# Side-chain changes in a minibinder against shikimate kinase

The target was bacterial shikimate kinase.

Target sequence: MNIVLIGYRGTGKSVVGKLVAEALRMKCISMDARIVEKAGMSIPDIVEKHGWTVFRDMESEVARELANVDNIVIDSGGGVIERPENIDTLRVNSRIVWLKASVATIVSRIQGGTERPSLTGGKSFTEEVAEVLERRSPKYDDAAQYEIDTDQLTPGQIADRIIEIRNQG

Starting binder sequence: SREIIILIEKLVNKYYREIIEEGKTINQVADKILYDLRGYPVNREDAVKYIKYLLKEWVKGHI

Here is the predicted structure of the unmutated complex.
Amino acid sequence: MNIVLIGYRGTGKSVVGKLVAEALRMKCISMDARIVEKAGMSIPDIVEKHGWTVFRDMESEVARELANVDNIVIDSGGGVIERPENIDTLRVNSRIVWLKASVATIVSRIQGGTERPSLTGGKSFTEEVAEVLERRSPKYDDAAQYEIDTDQLTPGQIADRIIEIRNQG
Amino acid sequence: SREIIILIEKLVNKYYREIIEEGKTINQVADKILYDLRGYPVNREDAVKYIKYLLKEWVKGHI
Repeated sequence: MNIVLIGYRGTGKSVVGKLVAEALRMKCISMDARIVEKAGMSIPDIVEKHGWTVFRDMESEVARELANVDNIVIDSGGGVIERPENIDTLRVNSRIVWLKASVATIVSRIQGGTERPSLTGGKSFTEEVAEVLERRSPKYDDAAQYEIDTDQLTPGQIADRIIEIRNQG
Repeated sequence: SREIIILIEKLVNKYYREIIEEGKTINQVADKILYDLRGYPVNREDAVKYIKYLLKEWVKGHI
């Protein structure tokens, strides 16, 4: 039975996924890293050269590939829920857990880790995060069997809750 | 210049949705923005570099 982590960038899916996998003696597989490996280039470069549809098609291909593996932690891309078929594929023999965070928390975690980019597209970074989350949050909620509000939790505390979810069933 | 940078940012905001909505590549959208910069005192290579940087930052936020 797999663990699938969904949620926007900056919610800690990668760090938490590795902690869960270590504790359960499972592999943690990043969908975005798998896409990059298969394409031989970064996701922004895929979109630069081939377009958005090619990137999303590769994401769906990776979702089907990983759904055929058992006893792994899947660190999904933030937009995996944009195609409902991806969730239908991944839901088989899994627990889908939404790592949820507020706009303020996401902005803080992303800006605190790297140099802040200038305003993109005439919007503040905070406004852009808020718009993406407003559109995606209903989709994350619909896809997830479980949710964890991460705002006040450490990666270790989040991992402990996910381990408990897996052990319950 | 600062005015040219602001203009580029406005043009990126005008056209970035064509990547998702019309299936255009970053390269195709960048070319369209560069066409709209005709007549401005801008180095073409620097403009393309900055346009693509902005479009790739947008992609990162929407992966």

All structures and binding effects described here are model predictions, and experiments might show otherwise.

## Contacts around target E48 and the binder's C-terminus

The first design carried K56F in binder helix 3, where the lysine had packed against target P44 and E48 and formed salt bridges with D45 and E48. The mutation was predicted to weaken binding. The binder could no longer be placed reliably, perhaps because phenylalanine offers these carboxylates no charge to pair with.

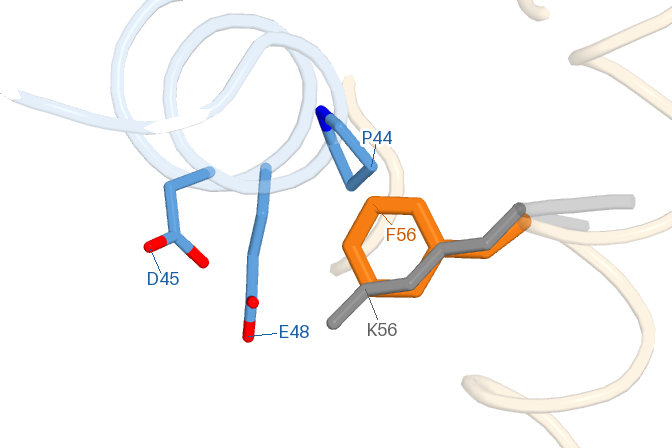
Binder K56F near target P44, D45 and E48, with the old side chain gray, the new one orange and target residues blue. Throughout, dashed lines are the polar contacts of just the one model drawn; a bond that most other predictions lack is treated as absent in the text.

N27Q lengthened a helix 2 residue that lay against target E48 and hydrogen-bonded to its backbone. Predicted binding was essentially unchanged, so the starting design remained the incumbent. Q27 made no lasting contact, but binder E9 gained hydrogen bonds to target T120, which may have offset the loss.

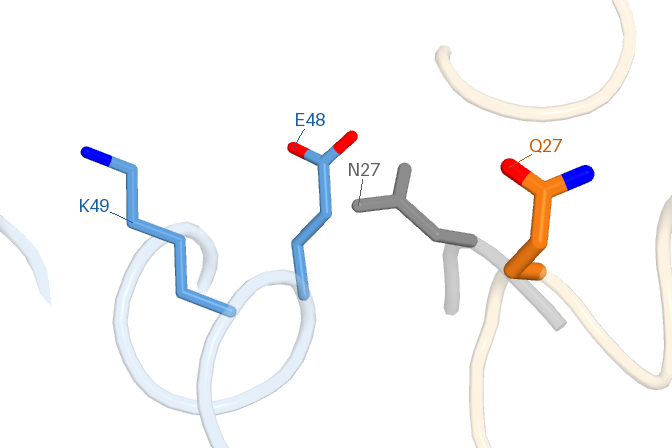
Binder N27Q beside target E48 and K49.

The next design combined N13L with I63K. In helix 1, N13 had only grazed target K123, whereas the terminal I63 packed against target I43 and F55 and made backbone hydrogen bonds with R56 and G79. Together the mutations weakened predicted binding and left the binding mode uncertain. A charge at a hydrophobic contact is a plausible cause, although N13L cannot be excluded.

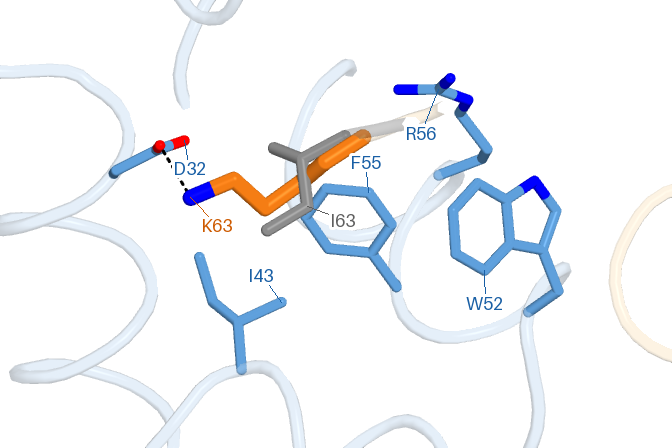
Binder I63K among target D32, I43, W52, F55 and R56.

I26A shortened a helix 2 side chain that packed against target V47 and E48, at a position whose backbone also bonded to V47. Weaker binding was predicted, and no dependable complex emerged. Alanine can make the same backbone bond, so the missing nonpolar bulk probably mattered.

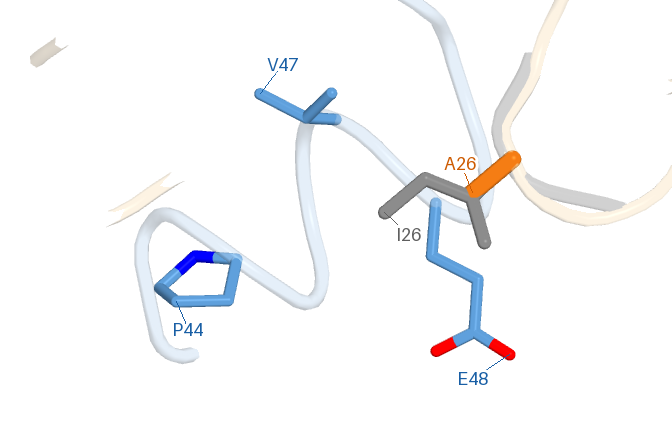
Binder I26A next to target P44, V47 and E48.

## Target W52 and the flanking surfaces

In helix 1, I20M replaced an isoleucine resting on target W52. This was predicted to strengthen binding, and the design became the incumbent. M20 lay against the same tryptophan, so no new partner explained the gain; its flexible, sulfur-containing chain may simply fit the ring better.

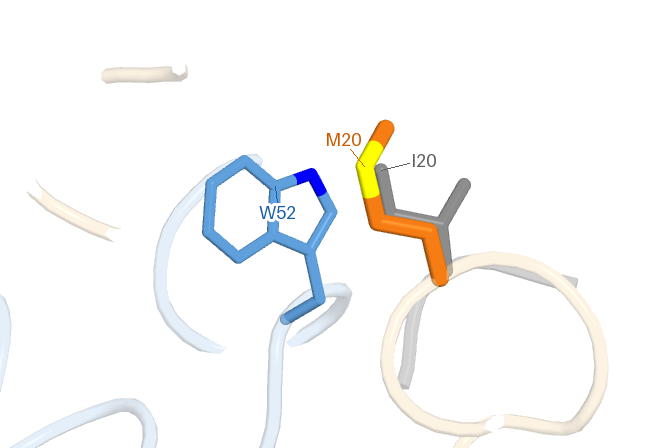
Binder I20M at target W52.

W58Y and H62K were then introduced together in helix 3. W58 had lightly brushed target W52, T120 and E128, while H62 packed against W52, E128 and V132 and bonded through its backbone to target R56 and R136. Predicted binding fell sharply. Y58 packed against T120 and E128, and K62 kept the backbone bonds but lost E128 and lay near the positive target R135. Repulsion may have contributed, though the two mutations could not be separated.

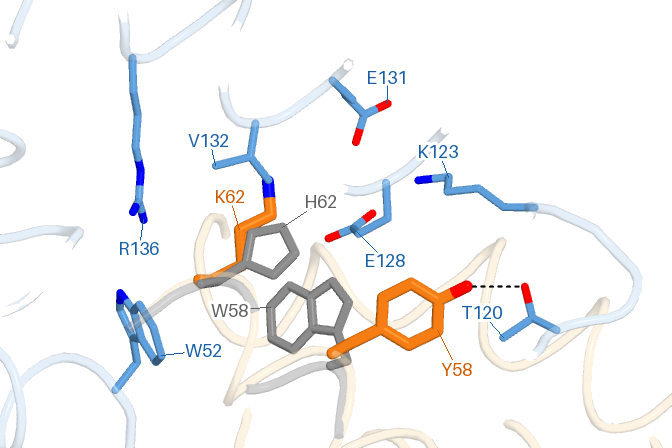
Binder H62K and W58Y with target W52, T120, K123, E128, E131, V132 and R136.

K56Y returned to the binder lysine that paired with target D45 and E48. The prediction was for much weaker binding. Tyrosine preserved the packing and hydrogen-bonded to both carboxylates, but the salt bridges were gone. Taken with K56F, this suggested that the site needs a positive charge, for which neutral hydrogen bonds are a poor substitute.

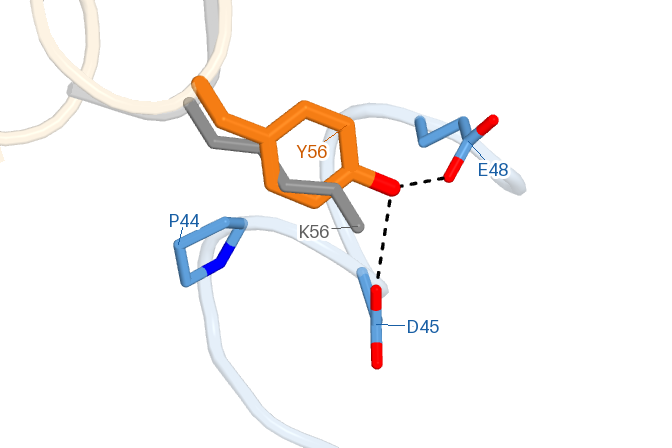
Binder K56Y facing target P44, D45 and E48.

N13E altered a residue that, in this incumbent, packed against target T120. It was predicted to weaken binding. The glutamate found no stable partner, and binder I19 and T25 lost their packing against target W52, K49 and H50. A small shift of the whole binder may have been responsible.

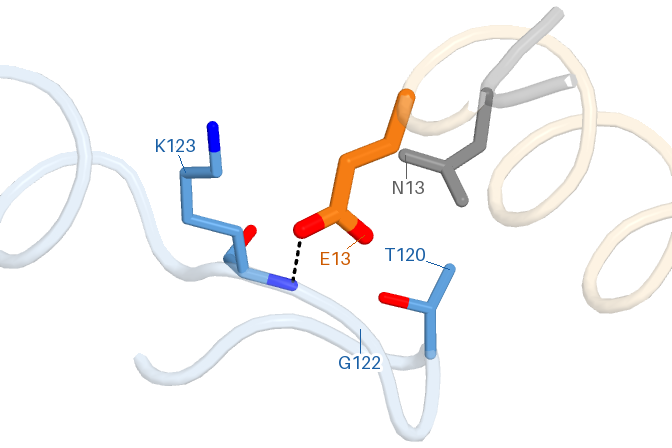
Binder N13E near target T120, G122 and K123.

## The loop after helix 1 and the end of helix 3

G23D added a side chain in the loop after binder helix 1, where glycine had made no persistent target contact. Binding was predicted to strengthen greatly, and this design, retaining M20, became the incumbent. D23 hydrogen-bonded to the backbone of target W52 and T53 and to the T53 side chain, against which it also packed. These residues lie at the start of a helix, so the aspartate probably capped its exposed amide groups. Elsewhere, binder Y16 gained a bond to target K123, and binder Y53 met target P117.

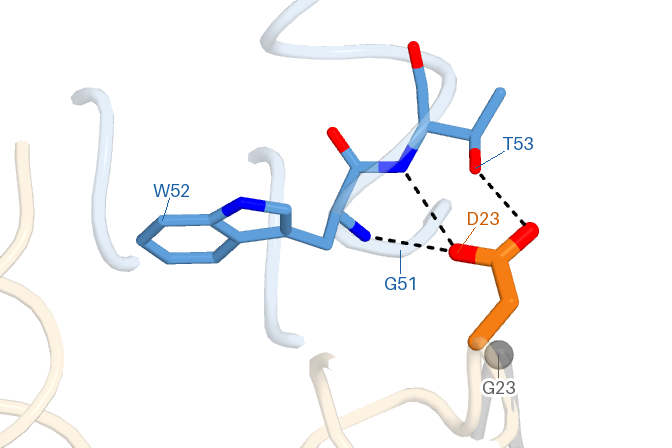
Binder G23D beside target G51, W52 and T53.

G61L replaced a glycine near the end of helix 3 whose backbone bonded to target Y8. A large loss of predicted binding followed. L61 kept that bond and added packing against target F125 and E128, but binder Y16 now engaged E128, T25 left target K49 and H50, and I26 lost its backbone bond to V47. The added bulk may have been accommodated at the expense of other contacts.

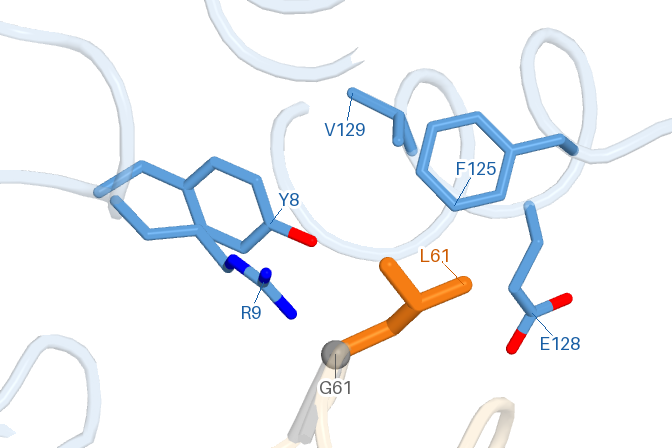
Binder G61L among target Y8, R9, F125, E128 and V129.

N13E was next paired with H62K. N13 now only skimmed target T120 and G121, and H62 packed against W52 and V132, with its backbone bonds to R56 and R136. The pair was predicted to weaken binding substantially. E13 packed against T120 and K62 kept the histidine's partners, although binder Y16 lost target K123 and V59 lost P44. These contacts did not clearly explain so large an effect, and H62K was never tested alone.

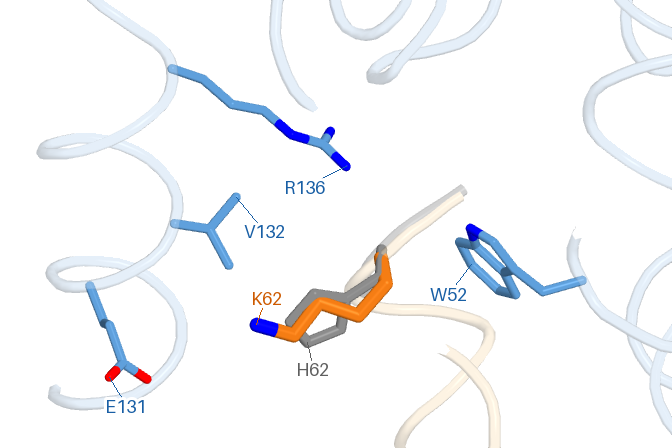
Binder H62K with target W52, E131, V132 and R136.

Another design joined R17K to G61L. Binder R17 sat in helix 1 near the like-charged target K123, and G61 made its backbone bond to Y8. Predicted binding was again far weaker than the incumbent's. K17 formed a salt bridge with target E131 but stayed near K123, while L61 packed as before and binder Y16 again bonded to E128. Exchanging one positive residue for another apparently did not offset the leucine's cost.

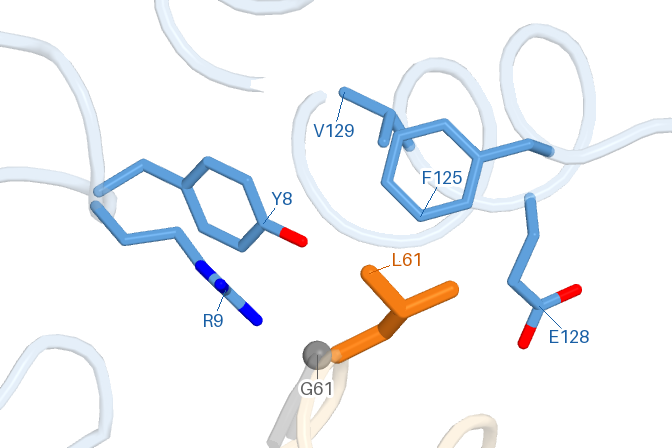
Binder G61L, from the design with R17K, near target Y8, R9, F125, E128 and V129.

## Around target R116 to E131 and T53

K10E reversed the charge of a helix 1 residue at the very edge of target T120. Predicted binding hardly moved, and the incumbent was kept. E10 had no consistent partner, suggesting a peripheral position where charge matters little.

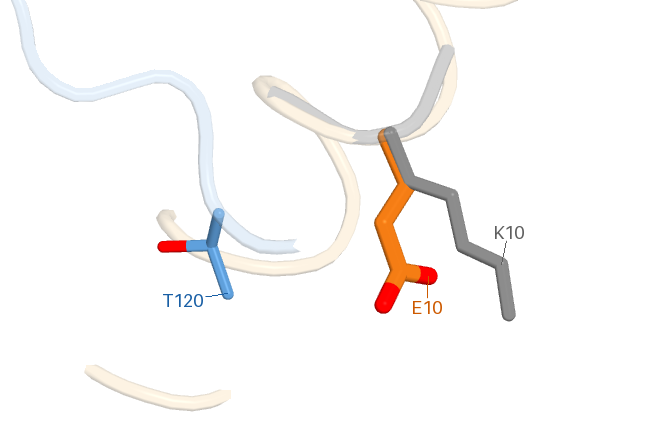
Binder K10E near target T120.

W58Y was then made alone, replacing a tryptophan in only glancing contact with target W52, R116 and L119. It was predicted to weaken binding markedly. Y58 still brushed R116 and L119, but binder T25 and I26 lost contacts with target K49, H50 and V47, as in the earlier W58Y design. The larger ring may help hold the binder's shape or orientation, a role its sparse target contacts would not reveal.

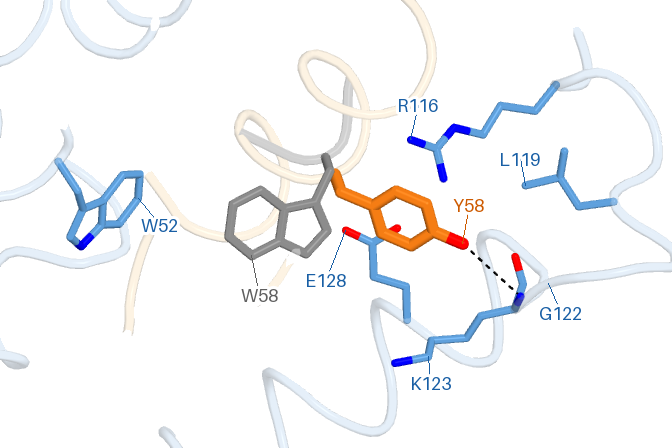
Binder W58Y with target W52, R116, L119, G122, K123 and E128.

D23E and E57T changed the loop aspartate bonded to target W52 and T53 and a helix 3 glutamate packed against target R116. Much weaker binding was predicted. E23 kept a hydrogen bond to T53 but lost the backbone bonds, and T57 merely grazed target S118. Glutamate may be too long to cap the helix, though the lost R116 contact could also have contributed.

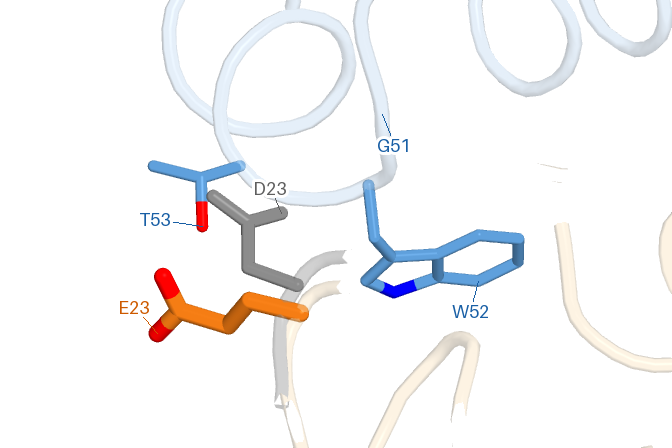
Binder D23E beside target G51, W52 and T53.

Y16K was combined with G61L, replacing the helix 1 tyrosine bonded to target K123 and the glycine bonded to Y8. The combination was predicted to strengthen binding, and it became the incumbent. K16 hydrogen-bonded to target T120, and L61 again packed against F125 and E128. Binder R17 gained a salt bridge with E131 and the K60 backbone bonded to target R9, while V59 lost P44 and W52. Both earlier L61 designs had placed Y16 against E128, so removing the tyrosine may have let the leucine fit without disturbing T25 and I26. Y16K was not tested alone.

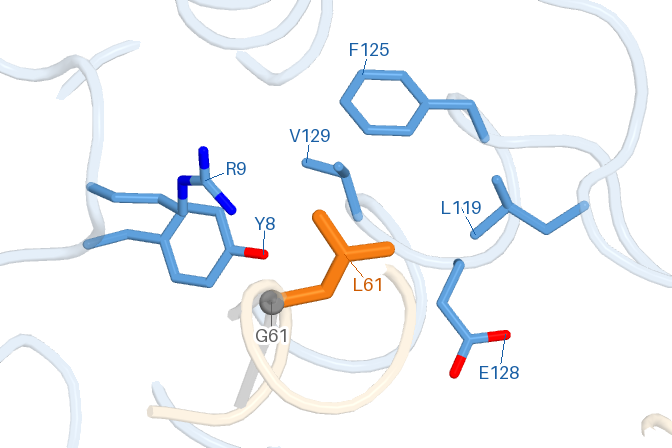
Binder G61L, from the design with Y16K, among target Y8, R9, L119, F125, E128 and V129.

## What the target asks of a binder

The best design carried Y16K, I20M, G23D and G61L. Its interface was modelled with confidence, and its predicted binding was far stronger than at the start.

Final binder sequence: SREIIILIEKLVNKYKREIMEEDKTINQVADKILYDLRGYPVNREDAVKYIKYLLKEWVKLHI

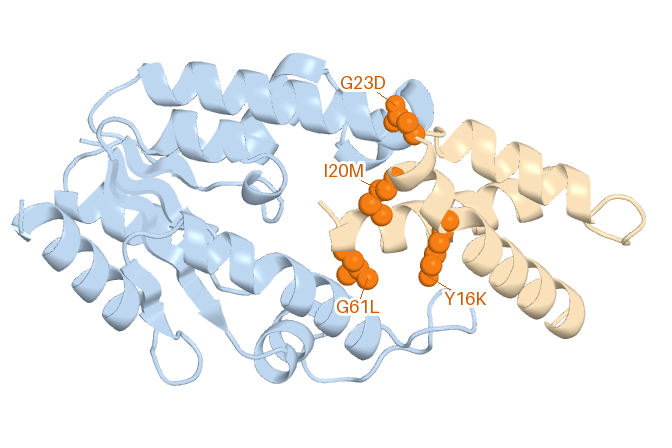
The final complex, with the target pale blue, the binder pale orange and side chains that differ from the start as orange spheres.

The predictions favored a short acidic side chain at binder position 23, able to bond to the backbone of target W52 and T53, and a positive one at binder position 56, facing D45 and E48. They also favored nonpolar packing, with methionine at 20 against target W52 and isoleucine at 26 against V47, and tryptophan over tyrosine at 58. Binder H62 and I63 appeared worth keeping for their packing against target W52, V132, I43 and F55, although they were only changed alongside other residues. Leucine at 61, against target F125, was favored only with lysine at 16.

Binder positions 10 and 27 tolerated the substitutions tried. The predictions argued against neutral aromatics at 56, alanine at 26, glutamate at 13, leucine at 61 while Y16 remained and, less certainly, glutamate at 23 or lysine at 62 or 63.